The target was a DciA family protein from Ottowia thiooxydans.

Target sequence: MQTYRRSTSVSLLQAVEGAPTLSHLSHLASQSAVRLALIRPLMPKLLQAAVQAGALEEGSWCLLVPNSAAAAKLRQMTPSLLEVLQARGHPVEKLRIKIITTTGQPGFRR

Starting antibody Fv, with heavy (HC) and light (LC) chains each numbered sequentially: VH: EVQLVESGGGLVQPGRSLRLSCAASGFTISNHFMHWVRQAPGKGLEWVSGINNPVGNTDYADSVKGRFTISRDNAKNSLYLQMNSLRAEDTALYYCAKITLSGSSKDYYFFYWGQGTLVTVSS VL: DIQMTQSPSSLSASVGDRVTITCRASQSIDYFLNWFQHKPGKAPKLLIYGASRLKSGVPSRFSGSGSGTDFTLTISSLQPEDFATYYCQQDMDLQQPTFGQGTKLEIK

The predicted pose of the binder on its target:
Amino acid sequence: MQTYRRSTSVSLLQAVEGAPTLSHLSHLASQSAVRLALIRPLMPKLLQAAVQAGALEEGSWCLLVPNSAAAAKLRQMTPSLLEVLQARGHPVEKLRIKIITTTGQPGFRR
Amino acid sequence: EVQLVESGGGLVQPGRSLRLSCAASGFTISNHFMHWVRQAPGKGLEWVSGINNPVGNTDYADSVKGRFTISRDNAKNSLYLQMNSLRAEDTALYYCAKITLSGSSKDYYFFYWGQGTLVTVSS
Amino acid sequence: DIQMTQSPSSLSASVGDRVTITCRASQSIDYFLNWFQHKPGKAPKLLIYGASRLKSGVPSRFSGSGSGTDFTLTISSLQPEDFATYYCQQDMDLQQPTFGQGTKLEIK
Repeated sequence: MQTYRRSTSVSLLQAVEGAPTLSHLSHLASQSAVRLALIRPLMPKLLQAAVQAGALEEGSWCLLVPNSAAAAKLRQMTPSLLEVLQARGHPVEKLRIKIITTTGQPGFRR
Repeated sequence: EVQLVESGGGLVQPGRSLRLSCAASGFTISNHFMHWVRQAPGKGLEWVSGINNPVGNTDYADSVKGRFTISRDNAKNSLYLQMNSLRAEDTALYYCAKITLSGSSKDYYFFYWGQGTLVTVSS
Repeated sequence: DIQMTQSPSSLSASVGDRVTITCRASQSIDYFLNWFQHKPGKAPKLLIYGASRLKSGVPSRFSGSGSGTDFTLTISSLQPEDFATYYCQQDMDLQQPTFGQGTKLEIK
């Protein structure tokens, strides 16, 4: 019978093995920032100031906005933004839009 | 075929105004970044002003900010540069240019240039 | 804004020479760097986009390399029609696409 310590260690190790490293997170953040820099000029000035780059996960990219009006405008533009990203060599298969509250925490997400 | 034709250049005294026009054909300017770029005698290319035509954002080089105004008329498919309070250092060949916003063509990253219109500011 | 610095400002060379021109950006522009050829009385002509991609119809003797802040245009065997002024230009910021000061290539 395996000891409690051995079983717990295996479970924790499996969870850690699934998590990205700090270096990998820094790389993904950089790739997300580049994508935002490429498409920010396509946005109205007020949206440009408000939008933030979010998580990039295997073709799914998140953009963070302060309210539902900004989210609606960004959603309306999504087809053209994805087309530009494709043309500039930084494709995104799916754009997710997350609303961030005034405290900087993500808003409701689907 | 994409074509850009600039006009409105000429000889003008310092402090006066001039309006440049750029007639576009072969594409609709409302979907593109449009720019004015100039070259003073013996100098390199200098970006002057740009407009993001889908949303209407405008920007200017510091050297012309407050004096020049970029605008467009989508119905006439034309770009304009209103140049007020002209100075001798504004003497240049002024080009109209576009940048492709999408990869719908094989050469999606390049400027299309007009032939330029000459502005000479001299007393 | 993003400043672009070219080197050298002028260069003398003979037909058949290999020519190298460099361009440095004030901040990382990834690979969003274009090279233009400009001859007096003509509109500027795009040669290289995306730092290294040859525009359709441009001779293969032209090549580009680099990423981040440091970029190079190379002409492998100079031809008589290549005497012109060459500009780098960043388009990472499509709203404010800035140019280098230019490199004048003259016949020796």

All structures and changes in binding were predicted computationally, and none was measured in the laboratory.

## Candidate 1

With HC S102R, LC D91Y and LC M92W, the Fv was expected to be a much weaker binder than the starting design, the first incumbent. No reliable pose emerged. LC D91 had formed a salt bridge with target R88, which tyrosine cannot do, although the bulkier side chains at the other two positions may also have contributed.

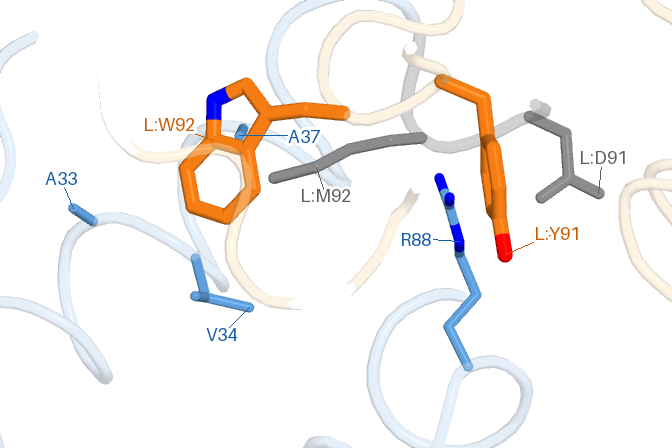
LC M92W and D91Y near target V34, A37 and R88, with old side chains gray, new ones orange and target residues blue. In every panel, a dashed line is a polar contact in that particular model; the discussion ignores those that don't recur across predictions.

## Candidate 2

HC N57E and HC Y108R gave what was expected to be a weaker binder. HC N57 had hydrogen-bonded to the backbone of target M43 and rested against K45, while HC Y108 had packed against target A87. The mutant could not be placed with confidence, so the fate of these contacts was unknown.

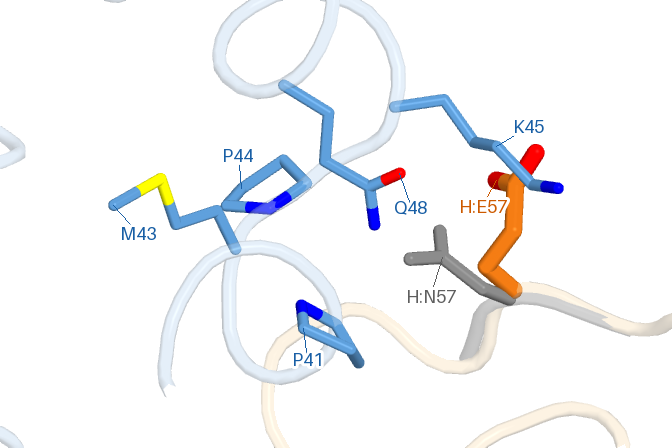
HC N57E, overlaid on the incumbent's pose, beside target P41, M43 and K45.

## Candidate 3

The pairing of HC F33Y with HC S102Q was expected to bind more weakly. HC F33 had lain against target P41 and L42, a nonpolar patch that might accommodate a hydroxyl poorly, and HC S102 had grazed target A87. The pose was too uncertain to test this explanation.

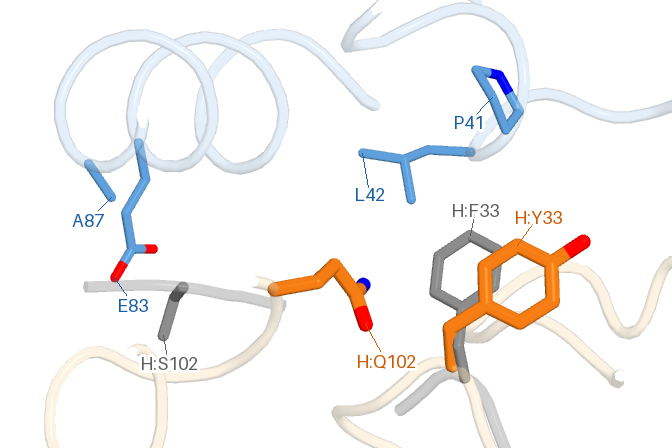
HC F33Y and S102Q with target P41, L42, E83 and A87.

## Candidate 4

Introducing HC T28K and HC N53Y produced what was expected to be a much stronger binder, and it became the incumbent. Neither original residue had a steady target contact; afterwards, HC K28 still had none and HC Y53 only brushed target L42. Elsewhere, HC P54 came to pack against target M77, HC L101 against R88, and HC N57 gained a hydrogen bond to the P41 backbone, while HC F33 left P41. The benefit may therefore have come indirectly, through a resettling of the loops.

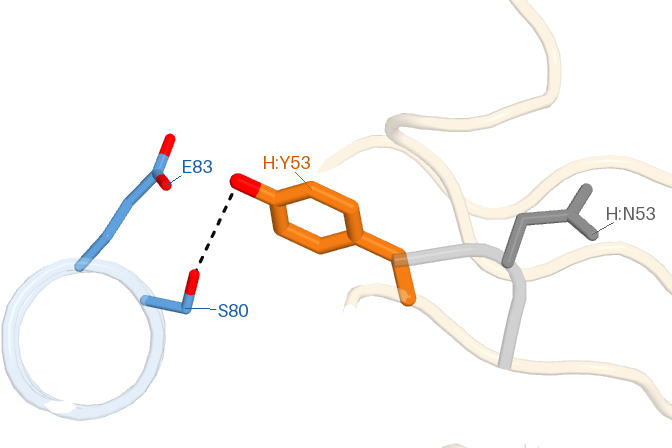
HC N53Y near target S80 and E83, with the earlier binder overlaid on the new pose.

## Candidate 5

The candidate carrying HC D59E and LC D93Y was expected to be a far weaker binder. The longer acid at HC 59 kept the salt bridge to target K45. LC 93, in CDR-L3, moved from target P41 to A37, and HC P54 lost M77. These modest shifts did not clearly account for so large a decline.

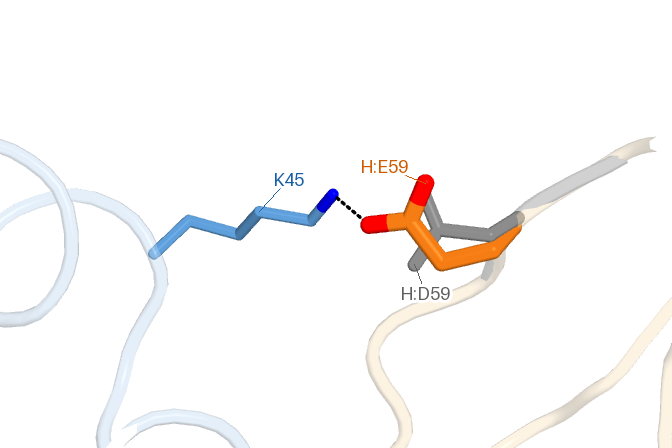
HC D59E beside target K45, with the incumbent overlaid on the new pose.

## Candidate 6

A weaker binder was expected from HC N52A and HC P54Y. Alanine could not keep the hydrogen bond from HC N52 to the target P41 backbone, and HC N57 lost its bond there too. HC Y54 packed against target S80 as well as M77, but the added packing apparently did not compensate.

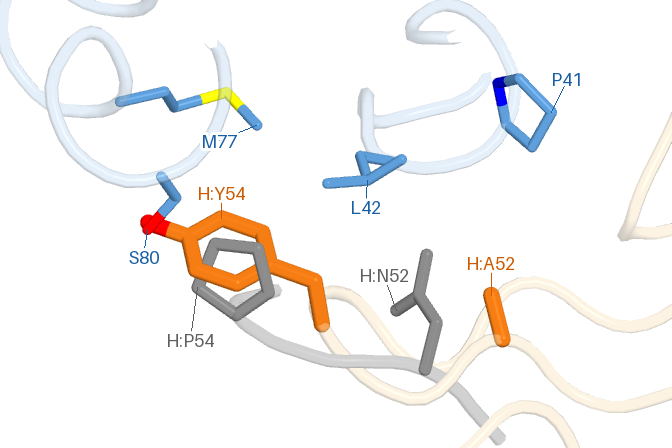
HC P54Y and N52A among target P41, L42, M77 and S80.

## Candidate 7

Together, HC N52I, LC F32Y and LC K55Q were expected to make a much weaker binder. HC N52 had bonded to the target P41 backbone, LC F32 had packed against L38, R88 and H90, and LC K55 had made no lasting contact. Without a dependable pose, the decline could not be traced to any one mutation.

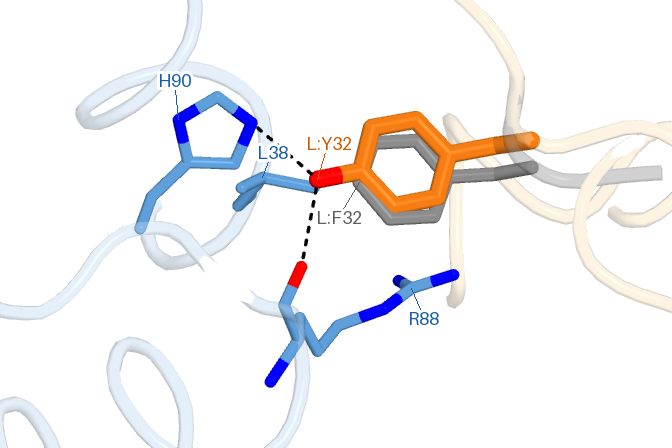
LC F32Y with target L38, R88 and H90.

## Candidate 8

LC D91N with LC M92L was expected to weaken binding. Leucine packed against target V34, A37 and L38, where methionine had made only glancing contacts. The neutral LC N91, however, kept its backbone hydrogen bond to target R88 but lost the salt bridge, and HC L101 also left R88. The charge pair may have mattered more than the extra nonpolar contact.

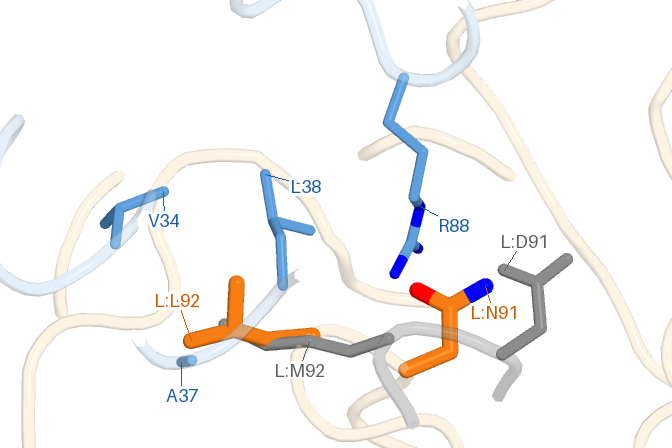
LC M92L and D91N facing target V34, A37, L38 and R88.

## Candidate 9

The tyrosine mutations HC V55Y, LC M92Y and LC D93Y yielded what was expected to be a far weaker binder. HC Y55 reached the same target residues as valine, P44 and M77. LC Y92 packed against target A37, while LC 93 gave up P41. HC P54 lost M77 and HC T58 lost a backbone hydrogen bond to K45, suggesting that the added bulk unsettled CDR-H2.

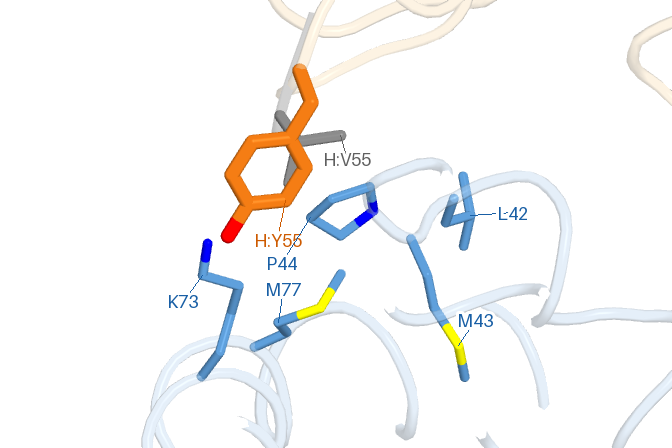
HC V55Y near target M43, P44 and M77.

## Candidate 10

After HC L101Y, LC Y31R and LC L94I, the Fv was expected to be a weaker binder. HC 101, in CDR-H3, exchanged packing against target V84 and R88 for a hydrogen bond to R88, while keeping A87. LC R31 lost the tyrosine's bonds to target H90 and the R88 backbone, and LC I94 only skimmed R88. The R88 side chain thus lost nonpolar cover, a plausible cost.

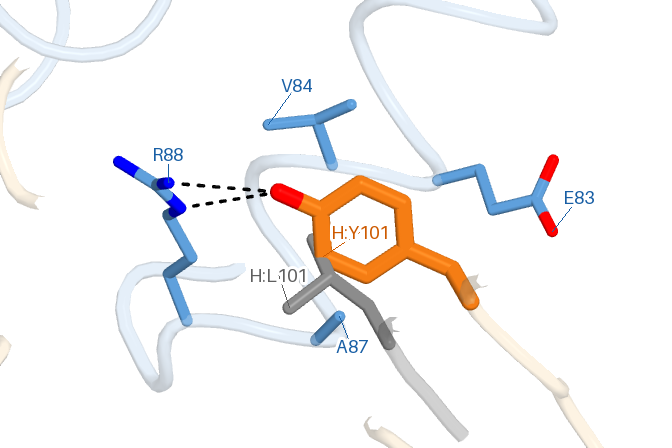
HC L101Y beside target V84, A87 and R88.

## Candidate 11

HC N57Q and LC D93S were expected to give a much weaker binder. LC S93 stayed against target P41. Glutamine at HC 57 still touched target K45 but lost the hydrogen bonds to the P41 and M43 backbone, and HC T58 lost its bond to K45. The extra methylene probably carried the amide out of register.

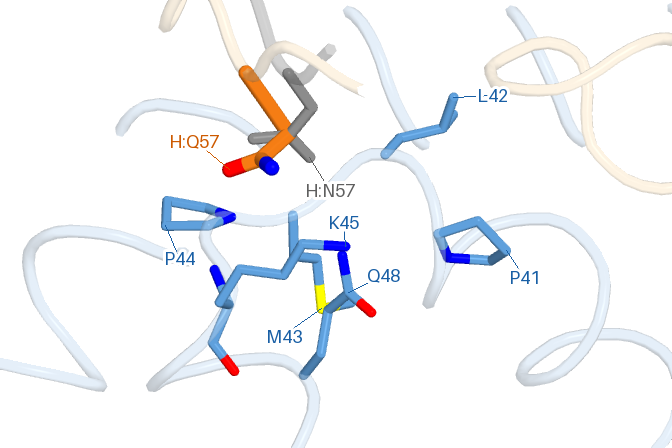
HC N57Q alongside target P41, M43 and K45.

## Candidate 12

The combination of HC N52T and HC L101Q was expected to be a weaker binder. Threonine did not reproduce the hydrogen bond to the target P41 backbone. HC Q101 bonded to target R88 through its own backbone but surrendered leucine's packing against V84, A87 and R88, a surface that seemed to suit a nonpolar partner. LC Y31 also lost its bond to R88.

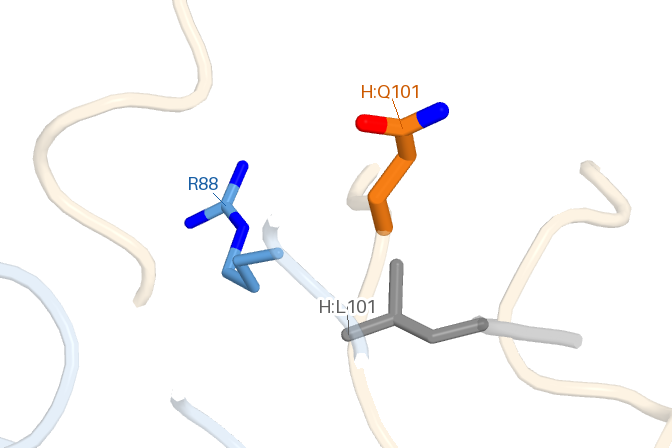
HC L101Q near target R88, with the incumbent overlaid on the new pose.

## Candidate 13

For HC N57D with LC Y31F, the expectation was a far weaker binder. HC D57 bonded to the target K45 backbone instead of P41 and M43; unlike asparagine, a charged aspartate cannot donate hydrogen bonds to backbone carbonyls. LC F31 rested against target H90 but lacked the hydroxyl for bonding to H90 and R88. Either loss could have been responsible.

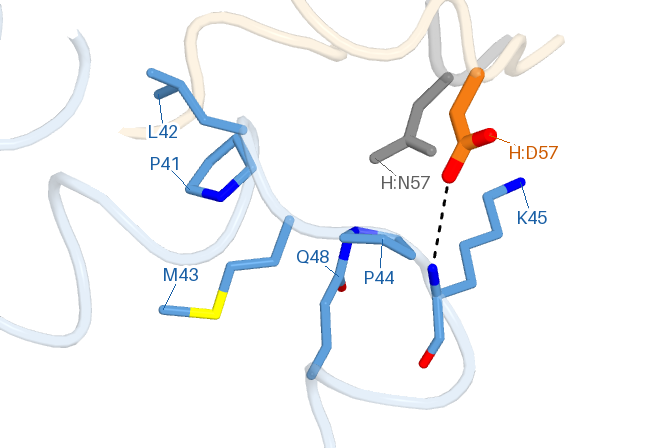
HC N57D with target P41, M43 and K45.

## Candidate 14

HC Y53F, HC L101A and LC L94I made up a candidate expected to bind less strongly. HC F53 grazed target L42 much as tyrosine had. Alanine at HC 101 was too short to cover target V84, A87 and R88, and LC 94 shifted from R88 to P41. As in candidate 10, reduced packing around R88 was a likely cause.

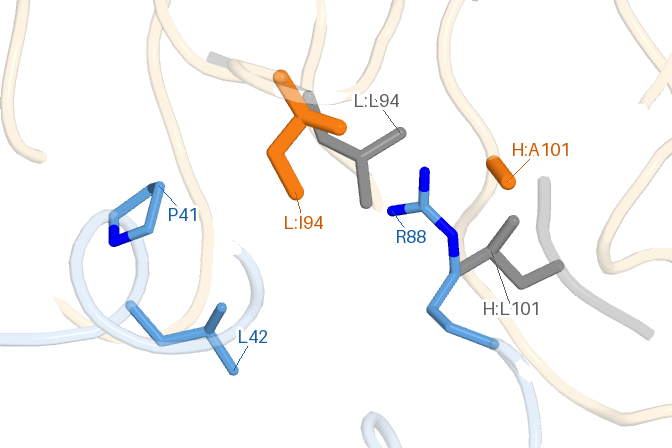
HC L101A and LC L94I near target P41, L42 and R88, with the incumbent overlaid on the new pose.

## Candidate 15

With HC V55I, HC F110S and LC F32Y, the Fv was expected to be a stronger binder, and it replaced the incumbent. HC I55 added target M43 to its contacts with P44 and M77. LC Y32 kept the ring against target L38 and R88 and gained hydrogen bonds to H90 and the R88 backbone. HC 110 had no steady contact before or after. HC Y53 also bonded to target E83, while HC N52 released P41. The fuller packing and new bonds probably helped, though no mutation was isolated.

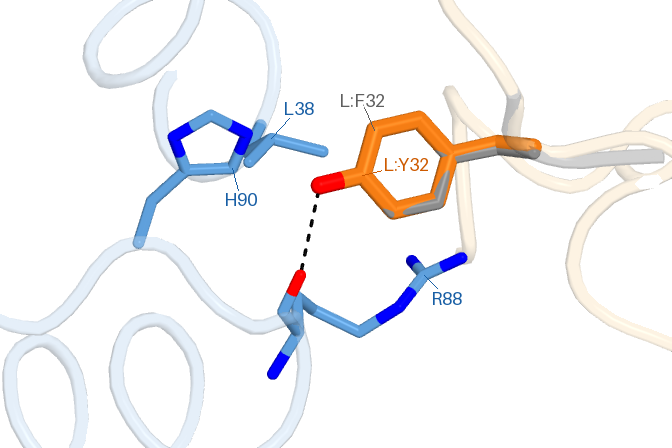
LC F32Y among target L38, R88 and H90.

## Candidate 16

Adding HC N52I and LC I29V gave what was expected to be a stronger binder, which became the incumbent. HC N52 had by then only grazed target P41 and L42, whereas isoleucine packed against both; LC 29 remained without a steady contact. HC Y53 gained target V84 and HC P54 gained L42, although HC F33 left L42 and LC D93 left P41. Both HC N52I and LC F32Y had appeared in candidate 7, so that decline presumably reflected LC K55Q or the different background.

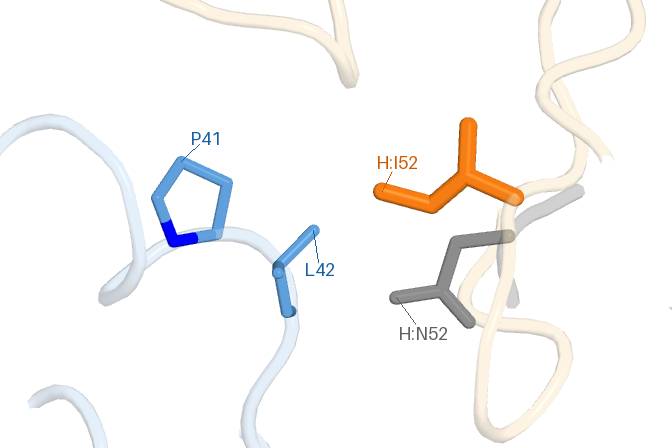
HC N52I against target P41 and L42.

## Candidate 17

HC I52W, HC N57F and HC L101R were expected to produce a much weaker binder. No trustworthy pose was obtained. Tryptophan may have crowded target P41 and L42, phenylalanine could not replace asparagine's hydrogen bonds to P41 and M43, and arginine brought a like charge to a position that had packed against target R88.

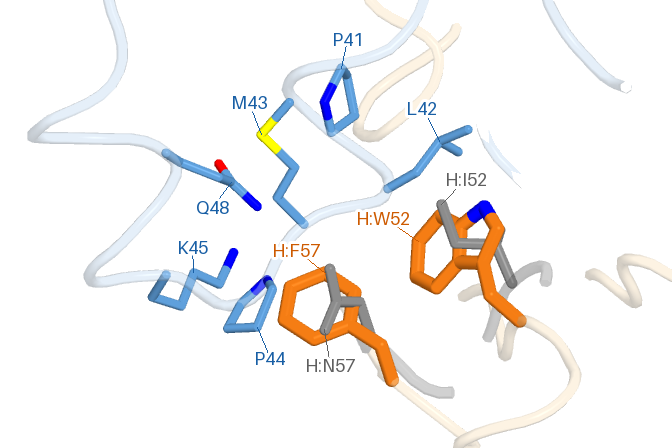
HC N57F and I52W, overlaid on the incumbent's pose, near target P41, L42 and M43.

## The final design and the target's preferences

Candidate 16 was the best overall, with a confidently modelled interface, and was expected to be a much stronger binder than the starting Fv. It carried HC T28K, N52I, N53Y, V55I and F110S, and LC I29V and F32Y.

Final sequence: VH: EVQLVESGGGLVQPGRSLRLSCAASGFKISNHFMHWVRQAPGKGLEWVSGIIYPIGNTDYADSVKGRFTISRDNAKNSLYLQMNSLRAEDTALYYCAKITLSGSSKDYYSFYWGQGTLVTVSS VL: DIQMTQSPSSLSASVGDRVTITCRASQSVDYYLNWFQHKPGKAPKLLIYGASRLKSGVPSRFSGSGSGTDFTLTISSLQPEDFATYYCQQDMDLQQPTFGQGTKLEIK

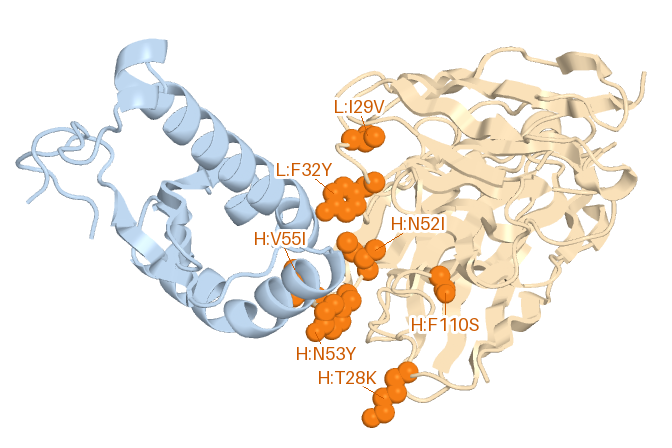
The final complex, with the target pale blue, the binder pale orange and the mutated side chains as orange spheres.

The predictions favored a close fit at two sites. At the first, CDR-H2 covered target P41 to P44 and the neighboring helix. Isoleucines at HC 52 and 55 suited the nonpolar side chains, HC P54 packed against L42, M77 and S80, and HC Y53 lay against V84 while hydrogen-bonding to S80 and E83. The target backbone at P41 and M43 was best served by the short, neutral amide of HC N57, as every candidate replacing it was expected to bind more weakly.

At the second site, target R88 was best met by an acid at LC 91, leucines at HC 101 and LC 94, and a tyrosine at LC 32 that also bonded to H90. LC M92 added packing against target V34.

Because mutations were always combined, the cautions remained inferences. The predictions disfavored removing the charge at LC 91, replacing HC L101 with a polar, aromatic or very small residue, losing the tyrosine at LC 31, and placing large aromatics at HC 52, 54 and 55 or LC 92 and 93.